# Substitutions in a minibinder against ribosomal protein bL21

The target is bL21, a protein of the bacterial large ribosomal subunit: MATKKKEITTAVAVIELGGKQFIVKEGDKVESEKLAAKEGDTITVKEVLLVNDGVETKVGTPYIEGASVSLKYDREALGEKVEIRKYKAKSRYRRTTGHRQTKSHLTVTGISLK

The starting design is a helical minibinder of 78 residues: PSEPERKAREAIRILRELVRSGKMAYRTLIILLEALILIIEMQADRETGEARRRLERLVEEAERLREEVARMERAHNQ

Backbone model:
Amino acid sequence: MATKKKEITTAVAVIELGGKQFIVKEGDKVESEKLAAKEGDTITVKEVLLVNDGVETKVGTPYIEGASVSLKYDREALGEKVEIRKYKAKSRYRRTTGHRQTKSHLTVTGISLK
Amino acid sequence: PSEPERKAREAIRILRELVRSGKMAYRTLIILLEALILIIEMQADRETGEARRRLERLVEEAERLREEVARMERAHNQ
């Protein structure tokens, strides 16, 4: 049993947070519209539209019962501090000269399916 | 057929029905399909031979559905 758990950090989910959808894995940083929460809080998102726990994949209609994603509210910061390692997103983001507003920065701490 | 393959095929079927229902935003469906494609690719990378090829075909099927939804989104925005 233990030997099958070597890949336990491969869980993937799609959540709805702040009116937007995010593809997340454990440990991912998320930049959301400002949330009514305090730095250091744990936020549990139950609006989960898709989840894979390394074995099962479930798709919600629209939300999956018993699924949740936990995030830690790290801090408020300006929205331009996102490191973009993906190819196209950086180019489009750079072209948009929107407001430099305070955003919520979170870290995904867990994906649960129960 | 392997368990990852069976689950992937089931997920694609559910998403196809969600597309047909018209009750979910096209942008949301595209994101769900992008996540599913990522998941199936990760599963395929852990397989070899016939199992891998079957998962790669499911990736192609999911990609076609995503393209179909993208076309629907563009038509809707016209």

The binder rests mainly on the target's strands. In helix 1, Ile14 and Leu15 meet target Val59, and Leu18 meets target Thr61. Met24, in the following loop, lies against target Pro62. In helix 2, Thr28, Ile31 and Ala35 together cover target Val14, Gln21 and Ile23. Leu32 sits on target Val14, Leu49 and Leu50, and Ile39 on target Val12 and Asn52.

All structures here are computed, and every verdict on binding is a prediction from a modeled interface score, not a measurement. Each mutant is compared with the reference, the best design so far. Residues belong to the binder unless marked as the target's.

1. Serine in place of Ile14 and isoleucine in place of Leu32 alter the contacts with target Val59 and with target Val14, Leu49 and Leu50, respectively. The mutant is inferior by the score. Ser14 has no stable partner, and Ile32 misses target Val14. Either loss probably leaves nonpolar surface less well buried.

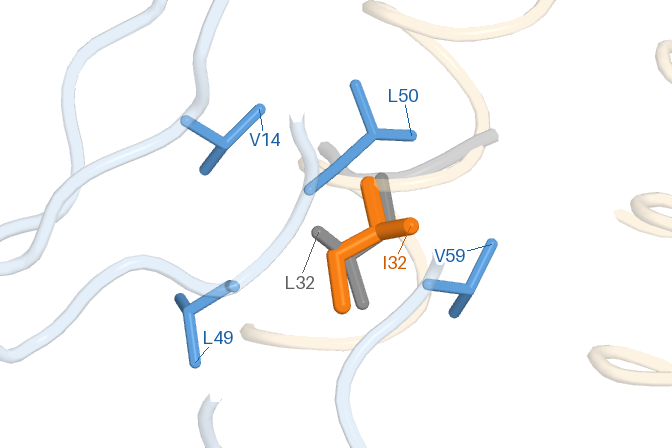
Isoleucine in place of Leu32 near target Val14, Leu49 and Leu50, with the old side chain gray, the new one orange and target residues blue. Only one of the repeated predictions is pictured each time, with dashes for its possible hydrogen bonds; the description keeps to bonds found in a majority of the models.

2. Phenylalanine replaces Leu32 on that same nonpolar patch, and lysine replaces Gln43, which grazes target Asn52 and Thr57. By the score, the pair is far inferior. Phe32 keeps the patch and adds target Val59, while Lys43 skims target Gly54 and Val55. However, Leu18 and Met24 lose their contacts, suggesting that the bulky ring shifts the binder.

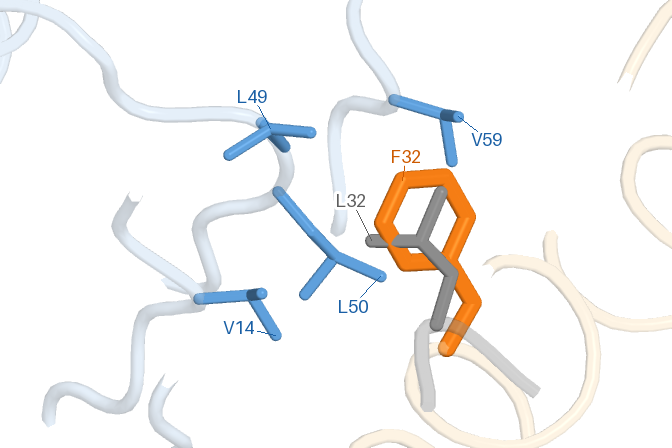
Phenylalanine in place of Leu32, with target Val14, Leu49, Leu50 and Val59.

3. This mutant has tyrosine in place of Leu18, which meets target Thr61, and glutamate in place of Leu32 on the nonpolar patch. It scores as inferior. Tyr18 retains its partner, but Glu32 loses target Val14. Holding a carboxylate against target Leu49 and Leu50, partly away from water, is probably costly.

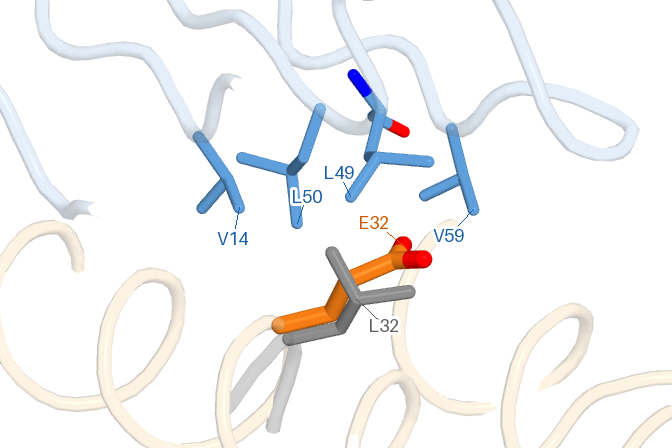
Glutamate in place of Leu32, with target Val14, Leu49 and Leu50.

4. Leucine replaces Met24, which rests on target Pro62, and methionine replaces Leu36, which just reaches target Thr57. The score is essentially unchanged, so the reference stays. Contact loosens at position 24 and firms up at 36, and the two effects may cancel.

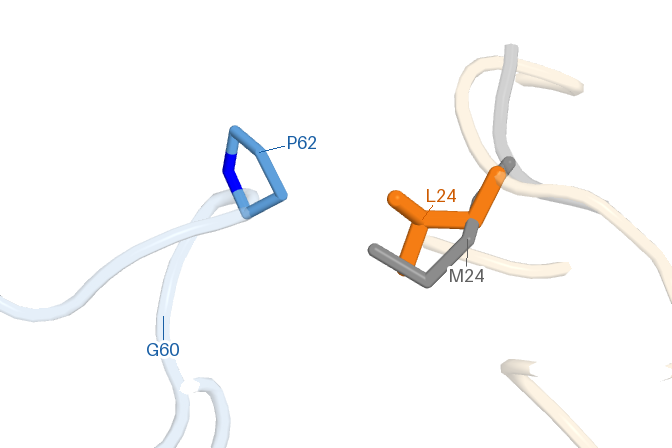
Leucine in place of Met24, beside target Gly60 and Pro62.

5. Glutamate in place of Leu38, which has no regular partner, comes with alanine in place of Arg46, which brushes target Glu7, Thr10 and Gly54. The result is far inferior by the score. Glu38 forms a salt bridge with target Lys25, and Ala46 falls out of contact. These contacts do not explain so large a drop.

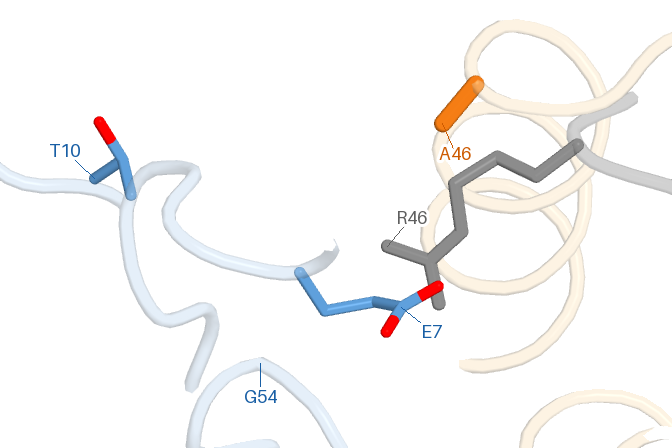
Alanine in place of Arg46, with target Glu7, Thr10 and Gly54.

6. Glycine replaces Ala11, in light contact with target Thr57 and Val59, and alanine replaces Leu18, on target Thr61. The score rates this mutant inferior. Neither new residue holds the target, although Met42 gains target Thr10. Lost packing and glycine's tendency to loosen helices could both contribute.

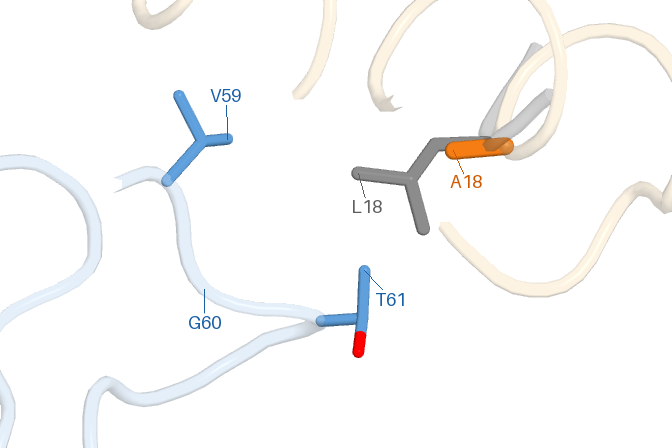
Alanine in place of Leu18, with target Val59, Gly60 and Thr61.

7. Glycine stands in place of Leu18, the partner of target Thr61, and threonine in place of Ile31, which covers target Val14, Gln21 and Ile23. This is inferior by a wide margin in the score. Thr31 gives up target Val14, and both Gly18 and Met24 disengage. Thinning two parts of the interface at once is the likely cause.

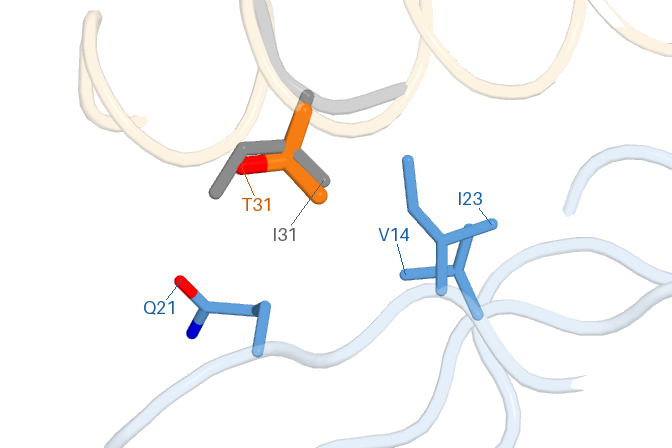
Threonine in place of Ile31, with target Val14, Gln21 and Ile23.

8. Histidine replaces Ile39, seated on target Val12 and Asn52, and tyrosine replaces Gln43, at the edge of target Asn52 and Thr57. The mutant scores as far inferior. Its placement is too uncertain to assign contacts. The two rings may simply not fit along this face of helix 2.

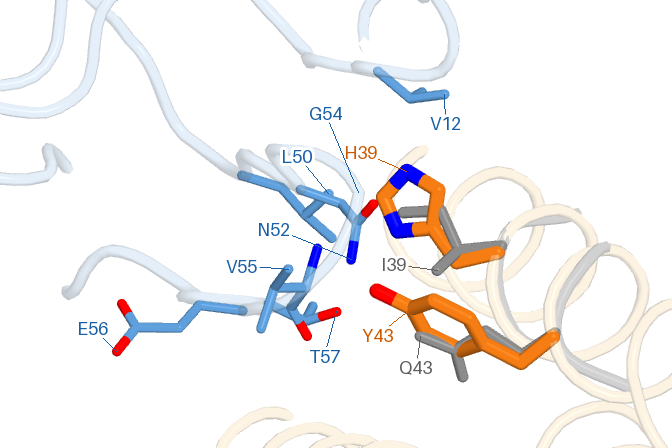
Histidine and tyrosine in place of Ile39 and Gln43, overlaid on the reference pose near target Val12, Asn52 and Thr57.

9. Arginine in place of Leu32, on target Val14, Leu49 and Leu50, accompanies glutamate in place of Ala35, on target Ile23. By the score this too is far inferior, and no reliable binding arrangement emerges. Both charges would face nonpolar surface in the original pose, which plausibly disfavors it.

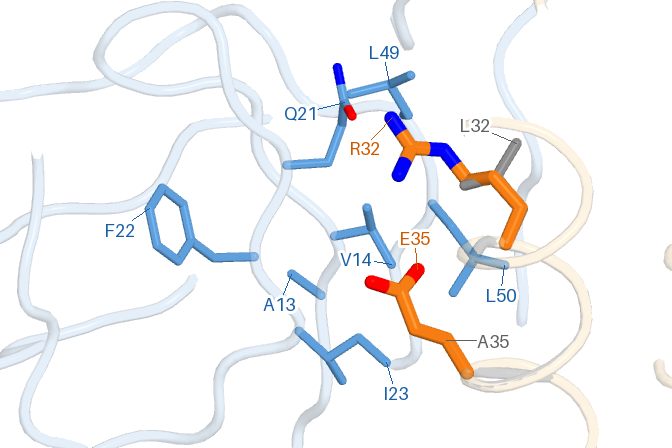
Arginine and glutamate in place of Leu32 and Ala35, overlaid on the reference pose near target Val14, Ile23, Leu49 and Leu50.

10. Serine replaces Leu18, on target Thr61, and isoleucine replaces Glu34, which grazes target Ile23. The score holds about level, and the starting design remains the reference. Ser18 keeps only a faint contact, while Ile34 settles against target Ile23. The new packing may offset the loss, or position 18 may matter little.

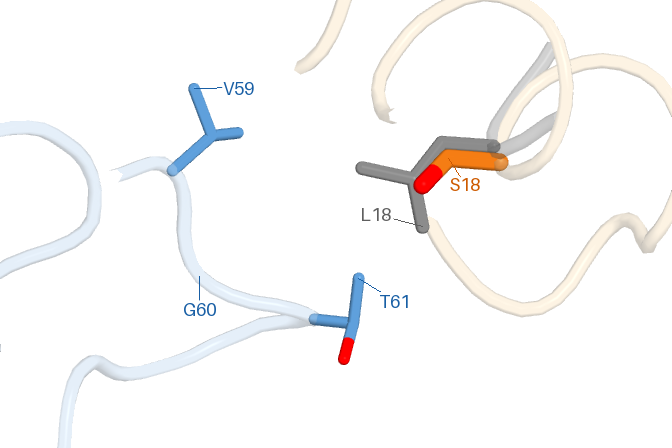
Serine in place of Leu18, with target Val59, Gly60 and Thr61.

11. Arginine goes in place of both Glu3, which has no stable partner, and Met24, which lies on target Pro62. The mutant is superior by the score and becomes the reference. Arg3 forms a salt bridge with target Glu56. Arg24 preserves the proline contact and hydrogen-bonds to the backbone of target Gly60 and Pro62. Together these gains appear to outweigh Leu18 leaving target Thr61.

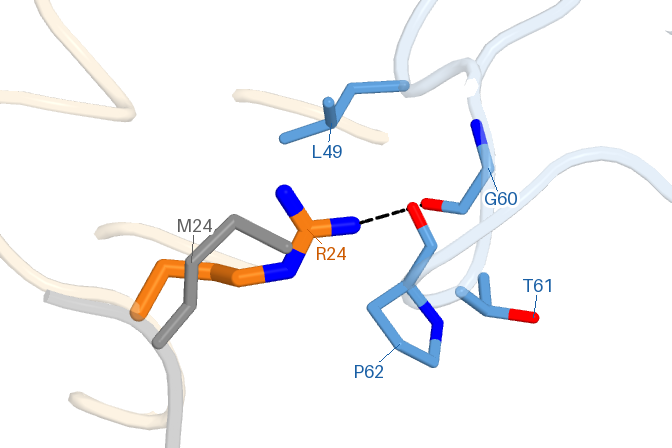
Arginine in place of Met24, with target Gly60, Thr61 and Pro62.

12. Tryptophan replaces Ala11, which skims target Thr57 and Val59, and tyrosine replaces Glu47, a loop residue with no lasting contact. The score marks this as far inferior. Trp11 presses on target Thr57, Ala35 gains target Leu50, and Tyr47 stays free. Yet Arg3 and Lys7 no longer lie against target Glu56, and Ile14 leaves target Val59, as if the indole wedges helix 1 away.

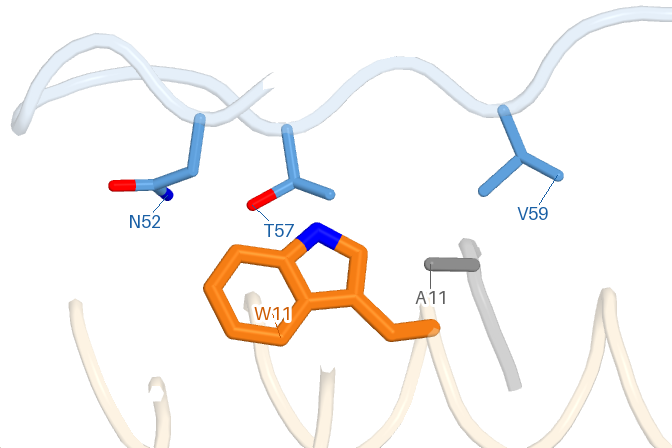
Tryptophan in place of Ala11, with target Asn52, Thr57 and Val59.

13. Aspartate in place of Lys7, which lies against target Glu56, is paired with glutamine in place of Met42, now on target Val12. Superior by the score, this mutant is the next reference. Asp7 touches target Glu56 and Thr57 and hydrogen-bonds to the latter's backbone. Leu18 regains target Thr61, while Gln42 only brushes target Lys25. The backbone bond is a plausible reason, though neither substitution is tested alone.

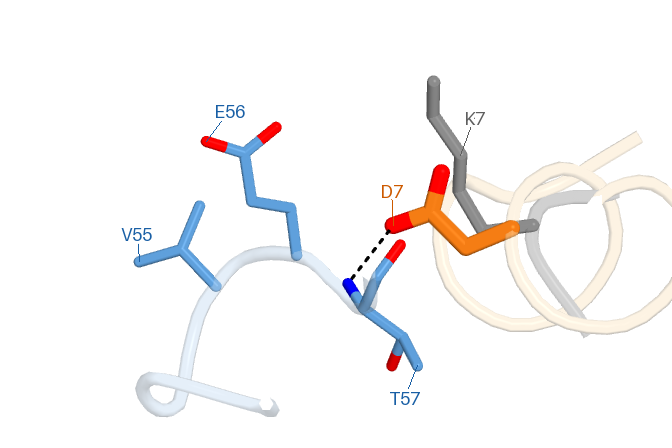
Aspartate in place of Lys7, with target Val55, Glu56 and Thr57.

14. Methionine replaces Thr28, now only grazing target Gln21 and Leu49, and arginine replaces Glu34, lightly touching target Ile23. The score hardly moves, and neither is kept. Both new side chains sit more firmly on those partners, and Arg46 hydrogen-bonds to target Thr9. Lost packing at Arg3 and Leu18 may balance these gains.

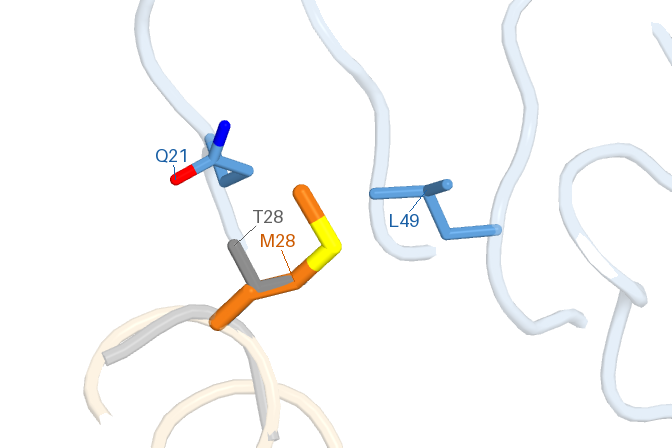
Methionine in place of Thr28, with target Gln21 and Leu49.

15. Alanine stands in place of Arg46, now against target Lys6, and methionine in place of Glu63, outside the interface on helix 3. The mutant roughly ties with the reference, which stays. Ala46 scarcely reaches target Lys6, Met63 finds no partner, and Arg52 nears the like-charged target Lys4. Arg46 seems dispensable here, which casts suspicion on Glu38 in mutant 5, although the backgrounds differ.

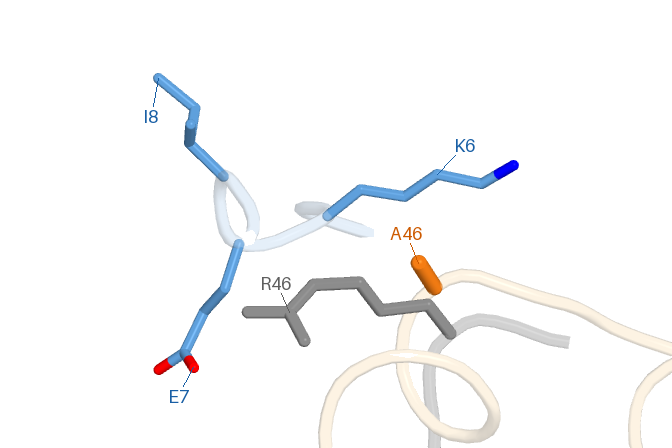
Alanine in place of Arg46, with target Lys6, Glu7 and Ile8.

16. Valine replaces Leu15, on target Val59, and tryptophan replaces Ile31, on target Gln21 and Ile23. The outcome is far inferior by the score. Trp31 keeps both partners and Leu36 gains target Leu50, but Val15 nearly loses contact, Asp7 leaves target Glu56, and Leu18 leaves target Thr61. The shorter valine, the larger ring or both may unseat helix 1.

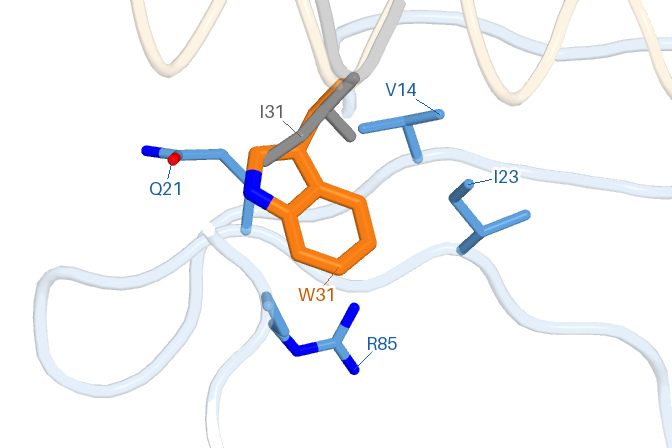
Tryptophan in place of Ile31, with target Val14, Gln21 and Ile23.

The best design is mutant 13, which carries Arg3, Asp7, Arg24 and Gln42. It is far superior to the start by the score, and its interface is predicted with confidence.

Its sequence is: PSRPERDAREAIRILRELVRSGKRAYRTLIILLEALILIIEQQADRETGEARRRLERLVEEAERLREEVARMERAHNQ

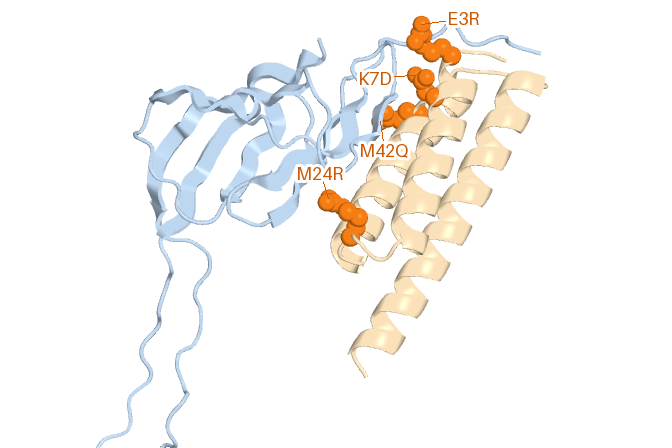
The final complex, with the target pale blue, the binder pale orange and side chains that differ from the start as orange spheres.

Against this target, the predictions favor a nonpolar center built from small and medium aliphatic side chains. Ile14 and Leu15 cover target Val59, Ile31 and Ala35 cover target Ile23, Leu32 spans target Val14, Leu49 and Leu50, and Ile39 meets target Val12. Position 18 appears more forgiving. Around this center, they favor polar residues with specific partners: Arg3 for target Glu56, Asp7 for the backbone of target Thr57, and Arg24 beside target Pro62, although its hydrogen bonds are not seen in the final model.

The predictions disfavor rings at positions 11, 31, 32 and 39, charges at 32 and 35, glutamate at 38, shorter side chains at 14, 15 and 31, and glycine in helix 1. Because every mutant carries two substitutions, each of these single-position preferences remains an inference.